The target is an ArsR family transcriptional regulator from a Phycisphaerae bacterium: MTTKARAKPSLPDEVFSKIAPVLRVLGHPDRLRIVDLLLREDVTVADVAERLDLAPNAVSQHLSGMAAHSIVRRHRDGRRVYYRVVHPVAKSLLQCMYRNAPRGRRR

The starting binder is an antibody Fv: VH: QVQLQQPGAELVKPGASVKLSCKASGYTFTDYFMNWVKQRPGQGLEWIGNVVPEDGDTNYNEKFKNKATLTVDTSSSTAYMQLSSLTSDDSAFYYCVRRNDGNLDYWGQGTLVTVSA VL: EIVMTQAAPSVPVTPGESVSISCRSSKSLRHLKGDYSLNWFLQRPGQSPQLLIYRASNRASGVPDRFSGSGSETAFTLRTSRVEAEDVGVYYCMQSLQKPLTFGSGTKLELK

Here is the predicted structure of the unmutated complex.
Amino acid sequence: MTTKARAKPSLPDEVFSKIAPVLRVLGHPDRLRIVDLLLREDVTVADVAERLDLAPNAVSQHLSGMAAHSIVRRHRDGRRVYYRVVHPVAKSLLQCMYRNAPRGRRR
Amino acid sequence: QVQLQQPGAELVKPGASVKLSCKASGYTFTDYFMNWVKQRPGQGLEWIGNVVPEDGDTNYNEKFKNKATLTVDTSSSTAYMQLSSLTSDDSAFYYCVRRNDGNLDYWGQGTLVTVSA
Amino acid sequence: EIVMTQAAPSVPVTPGESVSISCRSSKSLRHLKGDYSLNWFLQRPGQSPQLLIYRASNRASGVPDRFSGSGSETAFTLRTSRVEAEDVGVYYCMQSLQKPLTFGSGTKLELK
């Protein structure tokens, strides 16, 4: 008598409606680059702009768009203001991308 | 003047947990990240992680992610670190350290945790 | 993670001499042009560490001007001129560029 394969339960419908906008917002190469940098380093808008060779205004617009979906949050550290990645899905997405990157980045 | 007050010592049994405190004064507690650093006697320094007092967000050194839990109580300007499942490897000085613009500028005096049967 | 190396575990010195302590990182600590996320601390016997130098070359408040820091990219040096008895202790470098923050193993400054 063979054991029937066990189906995984579906995610609740509200998970799909809540997460899809987050993934859409992250669906921009520069936003992914910004999130990757923020996960490794505490950086200001000016730092991000210089490191990624982006205009400071463009960086601010990307961060504002991601903040509107609770992907990042600004925090004060003395006189500097940093953005930190706070959304669990964004953190997990970047980890998944890292694990599946071409040779040299996977390991 | 900036001060970070820590109890001097804690004696604990293997397998137990301990919650270390760090009371801040002389500055606006919520404007600065609070860091924790481990130093075994006669050994070097290891960064454990930090907590953002404004909202409790944390970052951990992966080495300590299953050992340490960082929290804050902003009403008392106090940071806490709980160390769990204590072993002799956890016997060390533990410092709280204020971060200011990326710099670890003020250090507490440290709490010596001794894990002994 | 970024590995910090202090090759000399101790440096003997006579009071009044100048001394240099070296620190190397496994990757560049450049944050911005001319700005390196490298810090130096002194831990005197029985005390907690004290910040001496931040961003490679800036003295922290209250640190005597006989201490100076220099270096770039992956190689950094702490110098102290006219060593005094209060300068005895262990000197640590630390990188604050990337998480996790990492320290060198320390260099003990000892009087001969």

The site combines an acidic patch on the target (Glu41, Asp42, Asp47, Glu50) with an arginine-rich hairpin from Arg73 to Arg84. Numbering is sequential along each chain, and residues without a heavy-chain or light-chain label belong to the target. Each mutant is compared with the reference, the best design so far. All structures and binding effects here are computed, not measured.

## Mutant 1

Heavy-chain Asp55 pairs with Arg73, heavy-chain Arg99 with Asp42 and Asp77, and heavy-chain Asp101 hydrogen-bonds to the hairpin backbone. Might heavy-chain p.Asp55Asn + p.Arg99Lys + p.Asp101Tyr make a weaker binder?

Yes, a far weaker one is predicted. No reliable binding geometry emerges, and the blame cannot be assigned to one replacement.

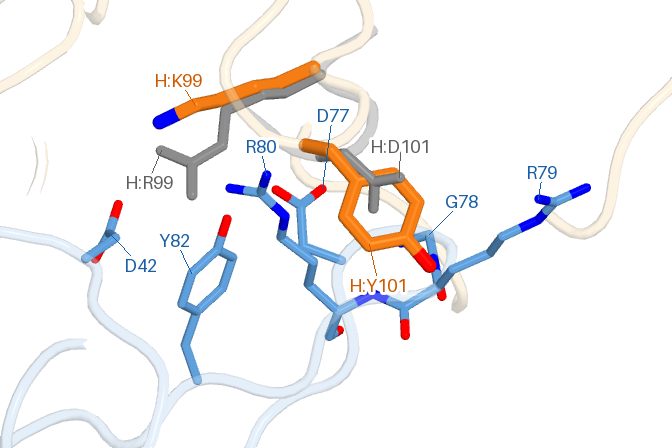
Heavy-chain p.Asp101Tyr + p.Arg99Lys overlaid on the reference pose, with old side chains gray, new ones orange, and target residues including Asp42 and Asp77 blue. Throughout, dashed lines are the polar contacts of just the one model drawn; only those that persist from model to model count as bonds in the text.

## Mutant 2

Heavy-chain Glu54 only grazes Arg74, His75 and Arg76. Does binding rise after heavy-chain p.Glu54His?

No, predicted binding stays about flat. Histidine finds no lasting partner, suggesting that this peripheral position contributes little.

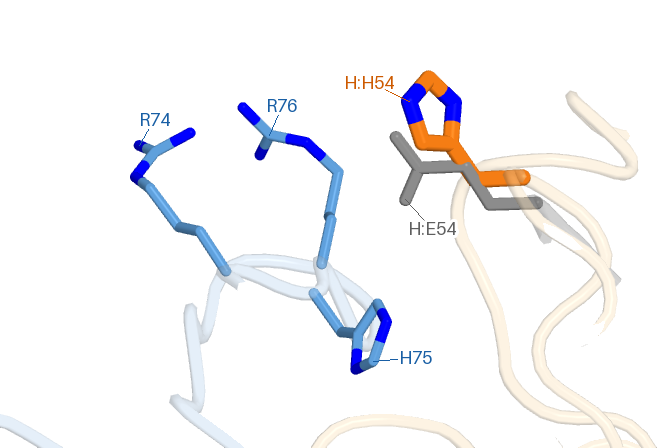
Heavy-chain p.Glu54His beside target Arg74, His75 and Arg76.

## Mutant 3

Heavy-chain Asp101 hydrogen-bonds to the backbone of Asp77, Arg79 and Arg80. Does heavy-chain p.Asp101Lys lose affinity?

Yes, much of the predicted affinity is lost, and the complex cannot be modelled confidently. A long, positive side chain probably suits this arginine-lined turn poorly.

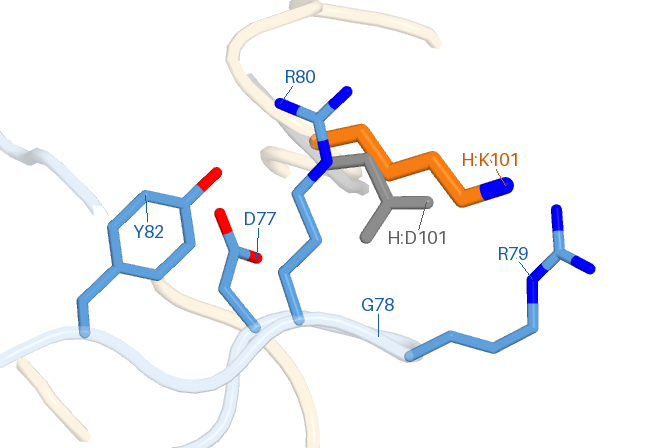
Heavy-chain p.Asp101Lys beside target Asp77, Arg79 and Arg80.

## Mutant 4

Heavy-chain Asp31 touches Arg76 and Gly78, heavy-chain Phe33 lies against His75 and Asp77, and heavy-chain Asp101 grips the turn. Is binding increased, decreased or unchanged by heavy-chain p.Asp31Thr + p.Phe33Tyr + p.Asp101Glu?

Decreased, in the prediction. Threonine keeps the old contacts, tyrosine trades Asp77 for Arg84, and glutamate loses the bond to the Arg80 backbone. Either larger side chain may disturb the fit.

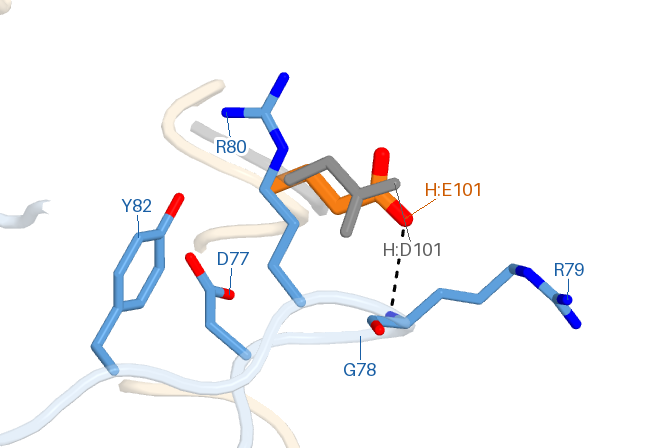
Heavy-chain p.Asp101Glu near target Asp77, Arg79 and Arg80.

## Mutant 5

Heavy-chain Tyr32 rests on Gly78, and light-chain Leu97 on Glu41. Would you expect a weaker binder from heavy-chain p.Tyr32Leu + light-chain p.Leu97Asn?

Yes, it is predicted to be weaker. Both new residues scarcely reach the target, and heavy-chain Asp31 loses its backbone bond to Gly78. Looser packing at either site could be responsible.

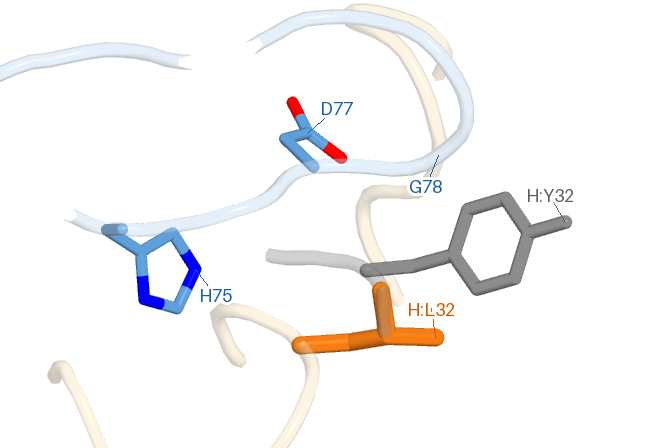
Heavy-chain p.Tyr32Leu near target His75, Asp77 and Gly78.

## Mutant 6

Heavy-chain Val52 touches His75 and Arg84, light-chain His31 bonds to Asp47, and light-chain Lys99 pairs with Asp42. Can you determine whether binding rises after heavy-chain p.Val52Leu + light-chain p.His31Asn + light-chain p.Lys99Trp?

Predicted binding falls steeply, leaving no dependable structure. Added bulk and the lost positive charge are plausible causes, though neither is isolated.

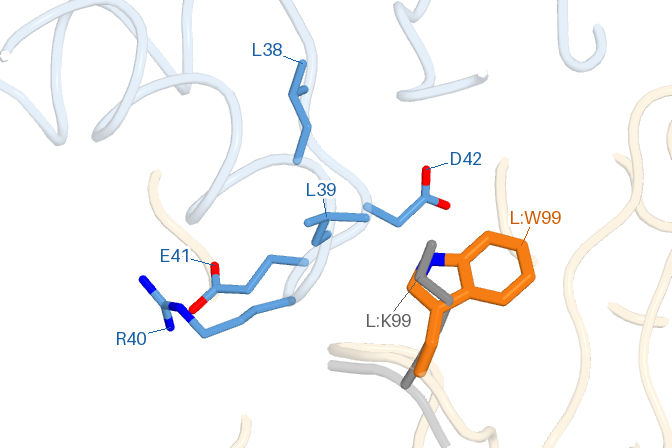
Light-chain p.Lys99Trp beside target Leu38 through Asp42.

## Mutant 7

Heavy-chain Asp101 sits against Arg79 and Arg80, while light-chain Lys99 meets Glu41 and Asp42. Does heavy-chain p.Asp101Asn + light-chain p.Lys99Glu lose affinity?

Yes, a large loss is computed, and the binder's placement becomes uncertain. Neutralizing one charge and reversing the other probably spoils the electrostatic match.

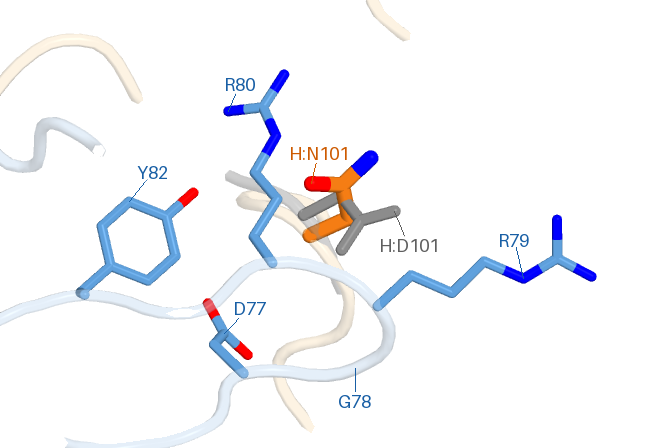
Heavy-chain p.Asp101Asn beside target Asp77, Arg79 and Arg80.

## Mutant 8

Heavy-chain Arg99 bridges Asp42 and Asp77, light-chain Leu32 touches Glu50, and light-chain Leu97 touches Glu41. How would you classify binding after heavy-chain p.Arg99Leu + light-chain p.Leu32Val + light-chain p.Leu97Asp?

Greatly decreased, as modelled. Target Glu41 may repel the new aspartate, or leucine may suit its acidic surroundings poorly, but there is no trustworthy structure to consult.

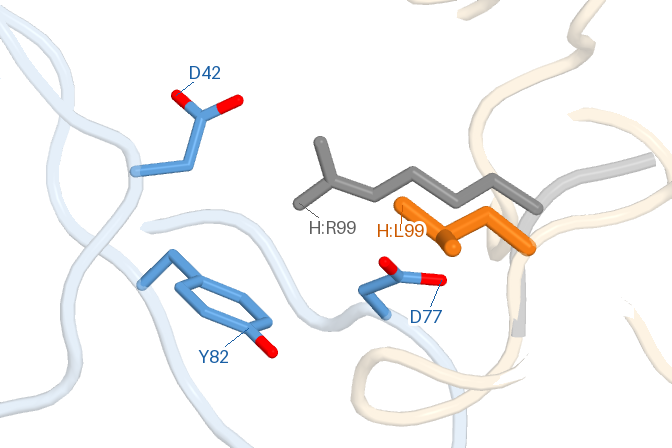
Heavy-chain p.Arg99Leu near target Asp42, Asp77 and Tyr82.

## Mutant 9

Light-chain His31 hydrogen-bonds to Asp47. Might light-chain p.His31Lys weaken the binder?

It is not weaker, just about equivalent in the prediction. Lysine forms a salt bridge with Asp47, while heavy-chain Asp101 exchanges its bonds to the Arg79 and Arg80 backbone for the Arg80 and Tyr82 side chains. These trades may roughly cancel.

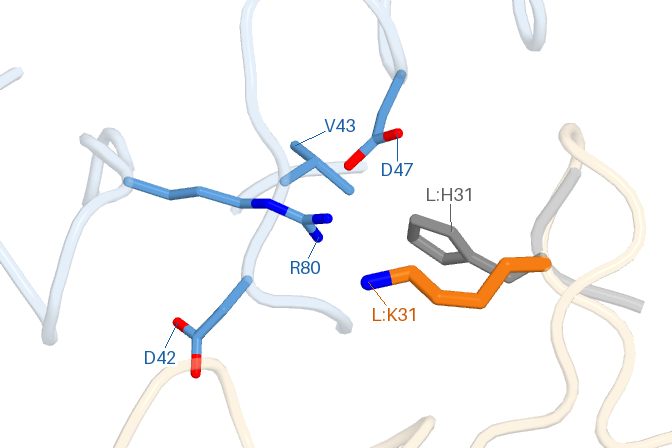
Light-chain p.His31Lys near target Asp42, Val43, Asp47 and Arg80.

## Mutant 10

Heavy-chain Asp31 touches Arg76 and Gly78, the heavy-chain Gly102 backbone bonds to Asp77, and light-chain Leu32 leans on Glu50. Does binding rise after heavy-chain p.Asp31Lys + heavy-chain p.Gly102Asn + light-chain p.Leu32Asn?

No, computed binding stays roughly flat. Lysine preserves the old contacts, and a new bond from light-chain Asn32 to Asp47 may offset the one lost with the glycine.

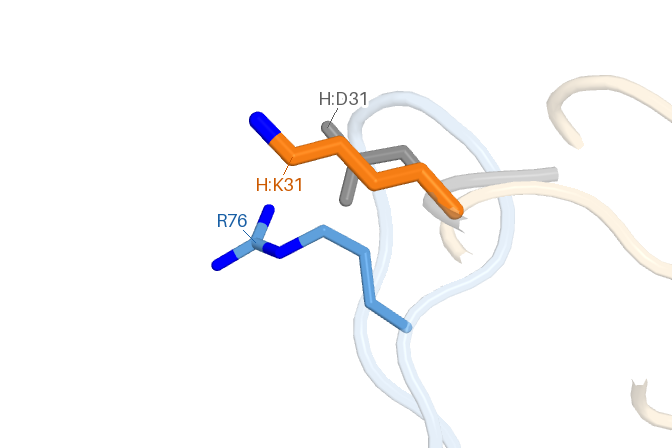
Heavy-chain p.Asp31Lys beside target Arg76.

## Mutant 11

Heavy-chain Asp31 lies against Arg76 and bonds to Gly78, backbone to backbone. Does heavy-chain p.Asp31Glu lose affinity?

No, predicted affinity is essentially preserved. The contacts survive, as with threonine and lysine, probably because they depend little on side-chain identity.

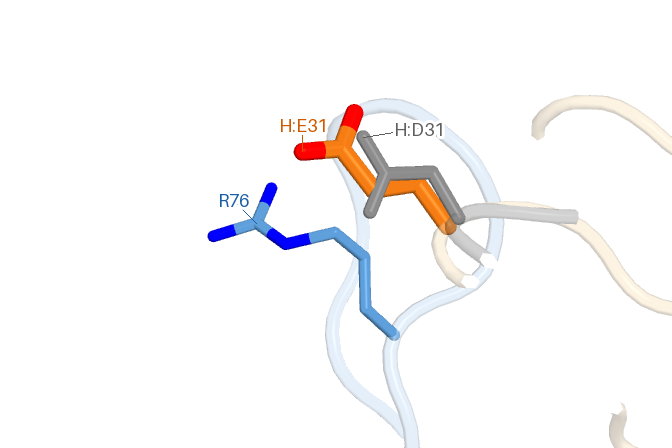
Heavy-chain p.Asp31Glu beside target Arg76.

## Mutant 12

Heavy-chain Asn100 merely brushes Asp77 and Gly78. Does heavy-chain p.Asn100Asp leave binding increased, decreased or unchanged?

Decreased, by prediction, despite a new salt bridge to Arg79 and a bond to its backbone. Heavy-chain Asp101 switches partners, but does so harmlessly in mutant 9, so the contacts offer no clear explanation. Extra negative charge near Asp77 may be costly.

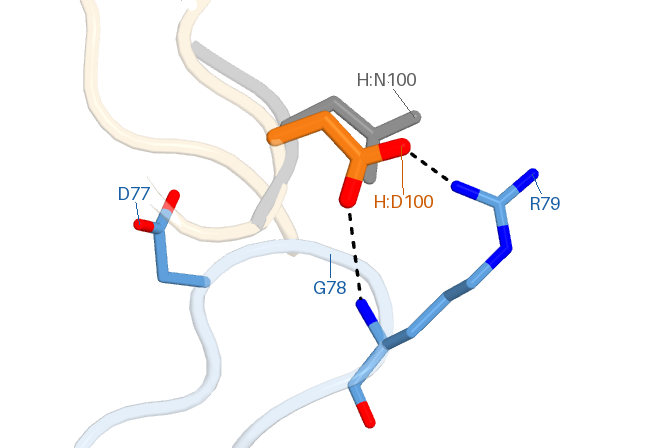
Heavy-chain p.Asn100Asp near target Asp77, Gly78 and Arg79.

## Mutant 13

The reference is still the starting design, where heavy-chain Arg99 forms salt bridges with Asp42 and Asp77. Would heavy-chain p.Arg99Thr make a weaker binder?

In fact a stronger one is predicted, and it becomes the reference. Threonine nestles against Asp77 without the salt bridges. Perhaps accommodating a bulky arginine and stripping away its water costs more than those bridges repay. Lysine and leucine appear here only with other replacements, so they cannot test that idea.

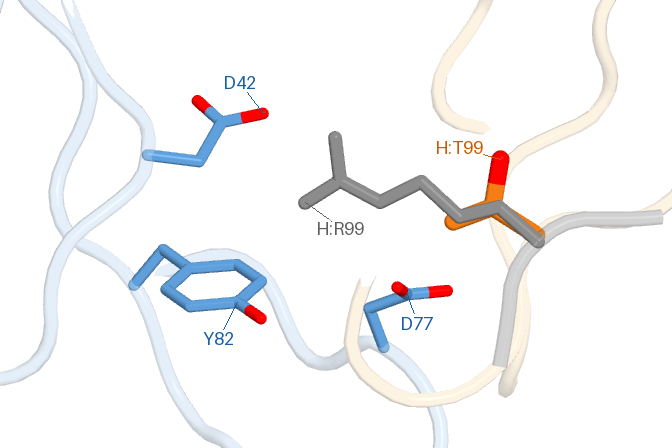
Heavy-chain p.Arg99Thr near target Asp42, Asp77 and Tyr82.

## Mutant 14

Heavy-chain Tyr32 rests on Gly78, and light-chain Leu32 on Glu50. Can you tell whether binding rises after heavy-chain p.Tyr32His + light-chain p.Leu32Thr?

Predicted binding rises, and both replacements join the reference. Histidine only skims the hairpin, threonine stays against Glu50, and the light-chain Lys33 backbone gains a hydrogen bond to Glu50. A smaller, polar residue may let that loop settle closer, though either replacement could account for the gain.

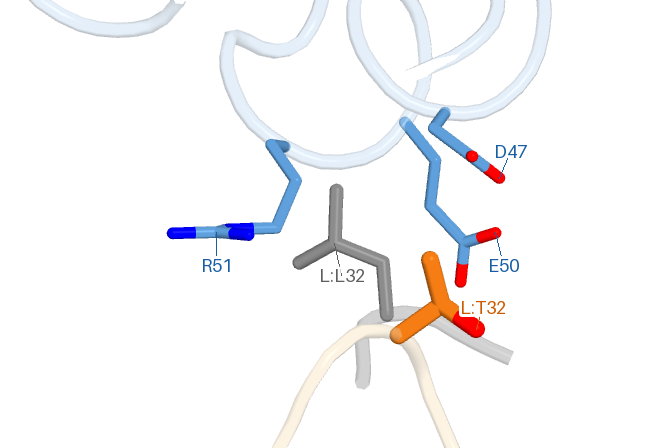
Light-chain p.Leu32Thr near target Asp47, Glu50 and Arg51.

## Mutant 15

Light-chain Lys99 bonds to the Arg40 backbone, lies along Glu41 and pairs with Asp42. Does light-chain p.Lys99Thr lose affinity?

Yes, modelled affinity drops, so the reference stands. Threonine bonds to the Arg40 backbone but gives up Glu41 and Asp42. Length and positive charge seem worth any repulsion from nearby Arg84.

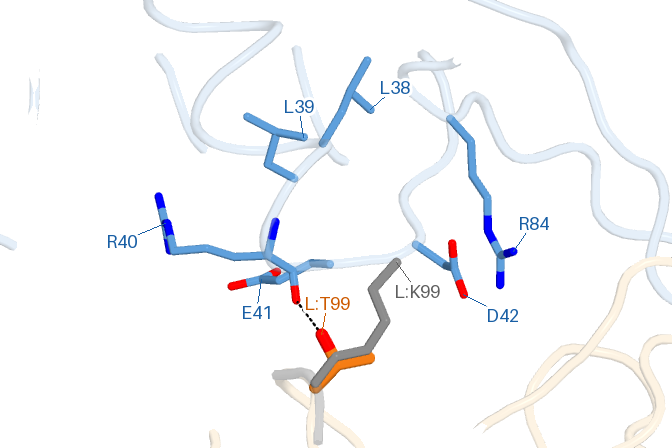
Light-chain p.Lys99Thr beside target Arg40, Glu41, Asp42 and Arg84.

## Mutant 16

Light-chain His31 bonds to Asp47, light-chain Lys99 pairs with Asp42, and light-chain Leu101 has no stable target contact. How would you classify binding after light-chain p.His31Lys + p.Lys99Arg + p.Leu101Tyr?

Increased, as computed, and all three enter the reference. Arginine retains the old contacts and adds hydrogen bonds to the Leu38 and Leu39 backbone. Tyrosine bonds to Asp42, while the new lysine touches Asp47 and bonds to Arg51 and the Asp42 backbone. Extra hydrogen-bond donors probably suit this oxygen-rich patch. The lysine alone makes little difference in mutant 9, but individual contributions here are unresolved.

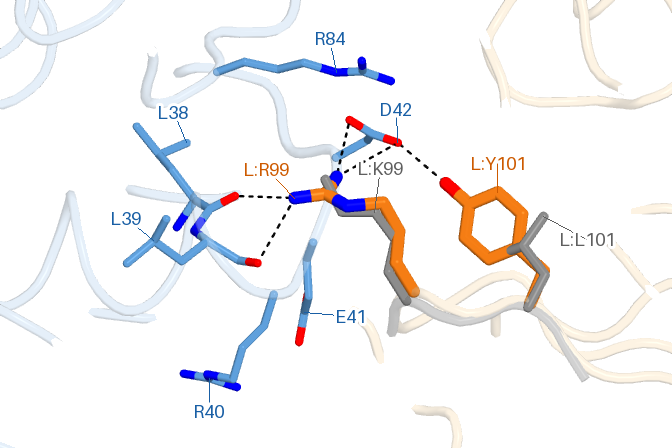
Light-chain p.Lys99Arg + p.Leu101Tyr beside target Leu38 through Asp42 and Arg84.

## Mutant 17

Light-chain Arg55 sits near the similarly positive Arg80. Might light-chain p.Arg55Gln make a weaker binder?

No, a roughly equivalent one is predicted, and the reference stays. Glutamine hardly reaches Arg80, and the repulsion it removes is probably minor.

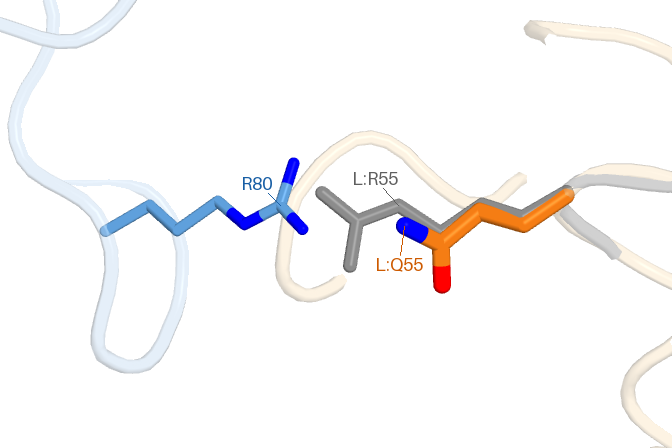
Light-chain p.Arg55Gln beside target Arg80.

## What the predictions favor

The best design is mutant 16, predicted to bind far better than the start. It carries heavy-chain p.Tyr32His + p.Arg99Thr and light-chain p.His31Lys + p.Leu32Thr + p.Lys99Arg + p.Leu101Tyr.

Its sequence is: VH: QVQLQQPGAELVKPGASVKLSCKASGYTFTDHFMNWVKQRPGQGLEWIGNVVPEDGDTNYNEKFKNKATLTVDTSSSTAYMQLSSLTSDDSAFYYCVRTNDGNLDYWGQGTLVTVSA VL: EIVMTQAAPSVPVTPGESVSISCRSSKSLRKTKGDYSLNWFLQRPGQSPQLLIYRASNRASGVPDRFSGSGSETAFTLRTSRVEAEDVGVYYCMQSLQRPYTFGSGTKLELK

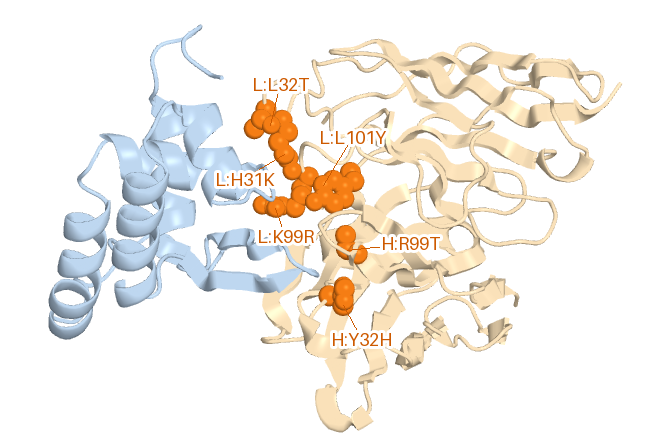
The final complex, with the target pale blue, the binder pale orange and side chains that differ from the start as orange spheres.

At the target's hairpin, the predictions favor a short acid at heavy-chain 101 to grip the turn, and compact threonine over arginine at heavy-chain 99. Heavy-chain Phe33 and heavy-chain Val52 cover His75, while aspartates at heavy-chain 55 and 57 pair with Arg73 and Arg84, although none of these supporting residues is tested alone.

At the acidic patch, they favor a long, positive side chain at light-chain 99. In combination, they also favor hydrogen-bond donors at light-chain 31 and 101 and a small polar residue at light-chain 32, with light-chain Leu97 kept against Glu41.

Heavy-chain positions 31 and 54 and light-chain position 55 appear tolerant. The predictions argue against lysine at heavy-chain 101, an added acid at heavy-chain 100, and a short, neutral side chain at light-chain 99.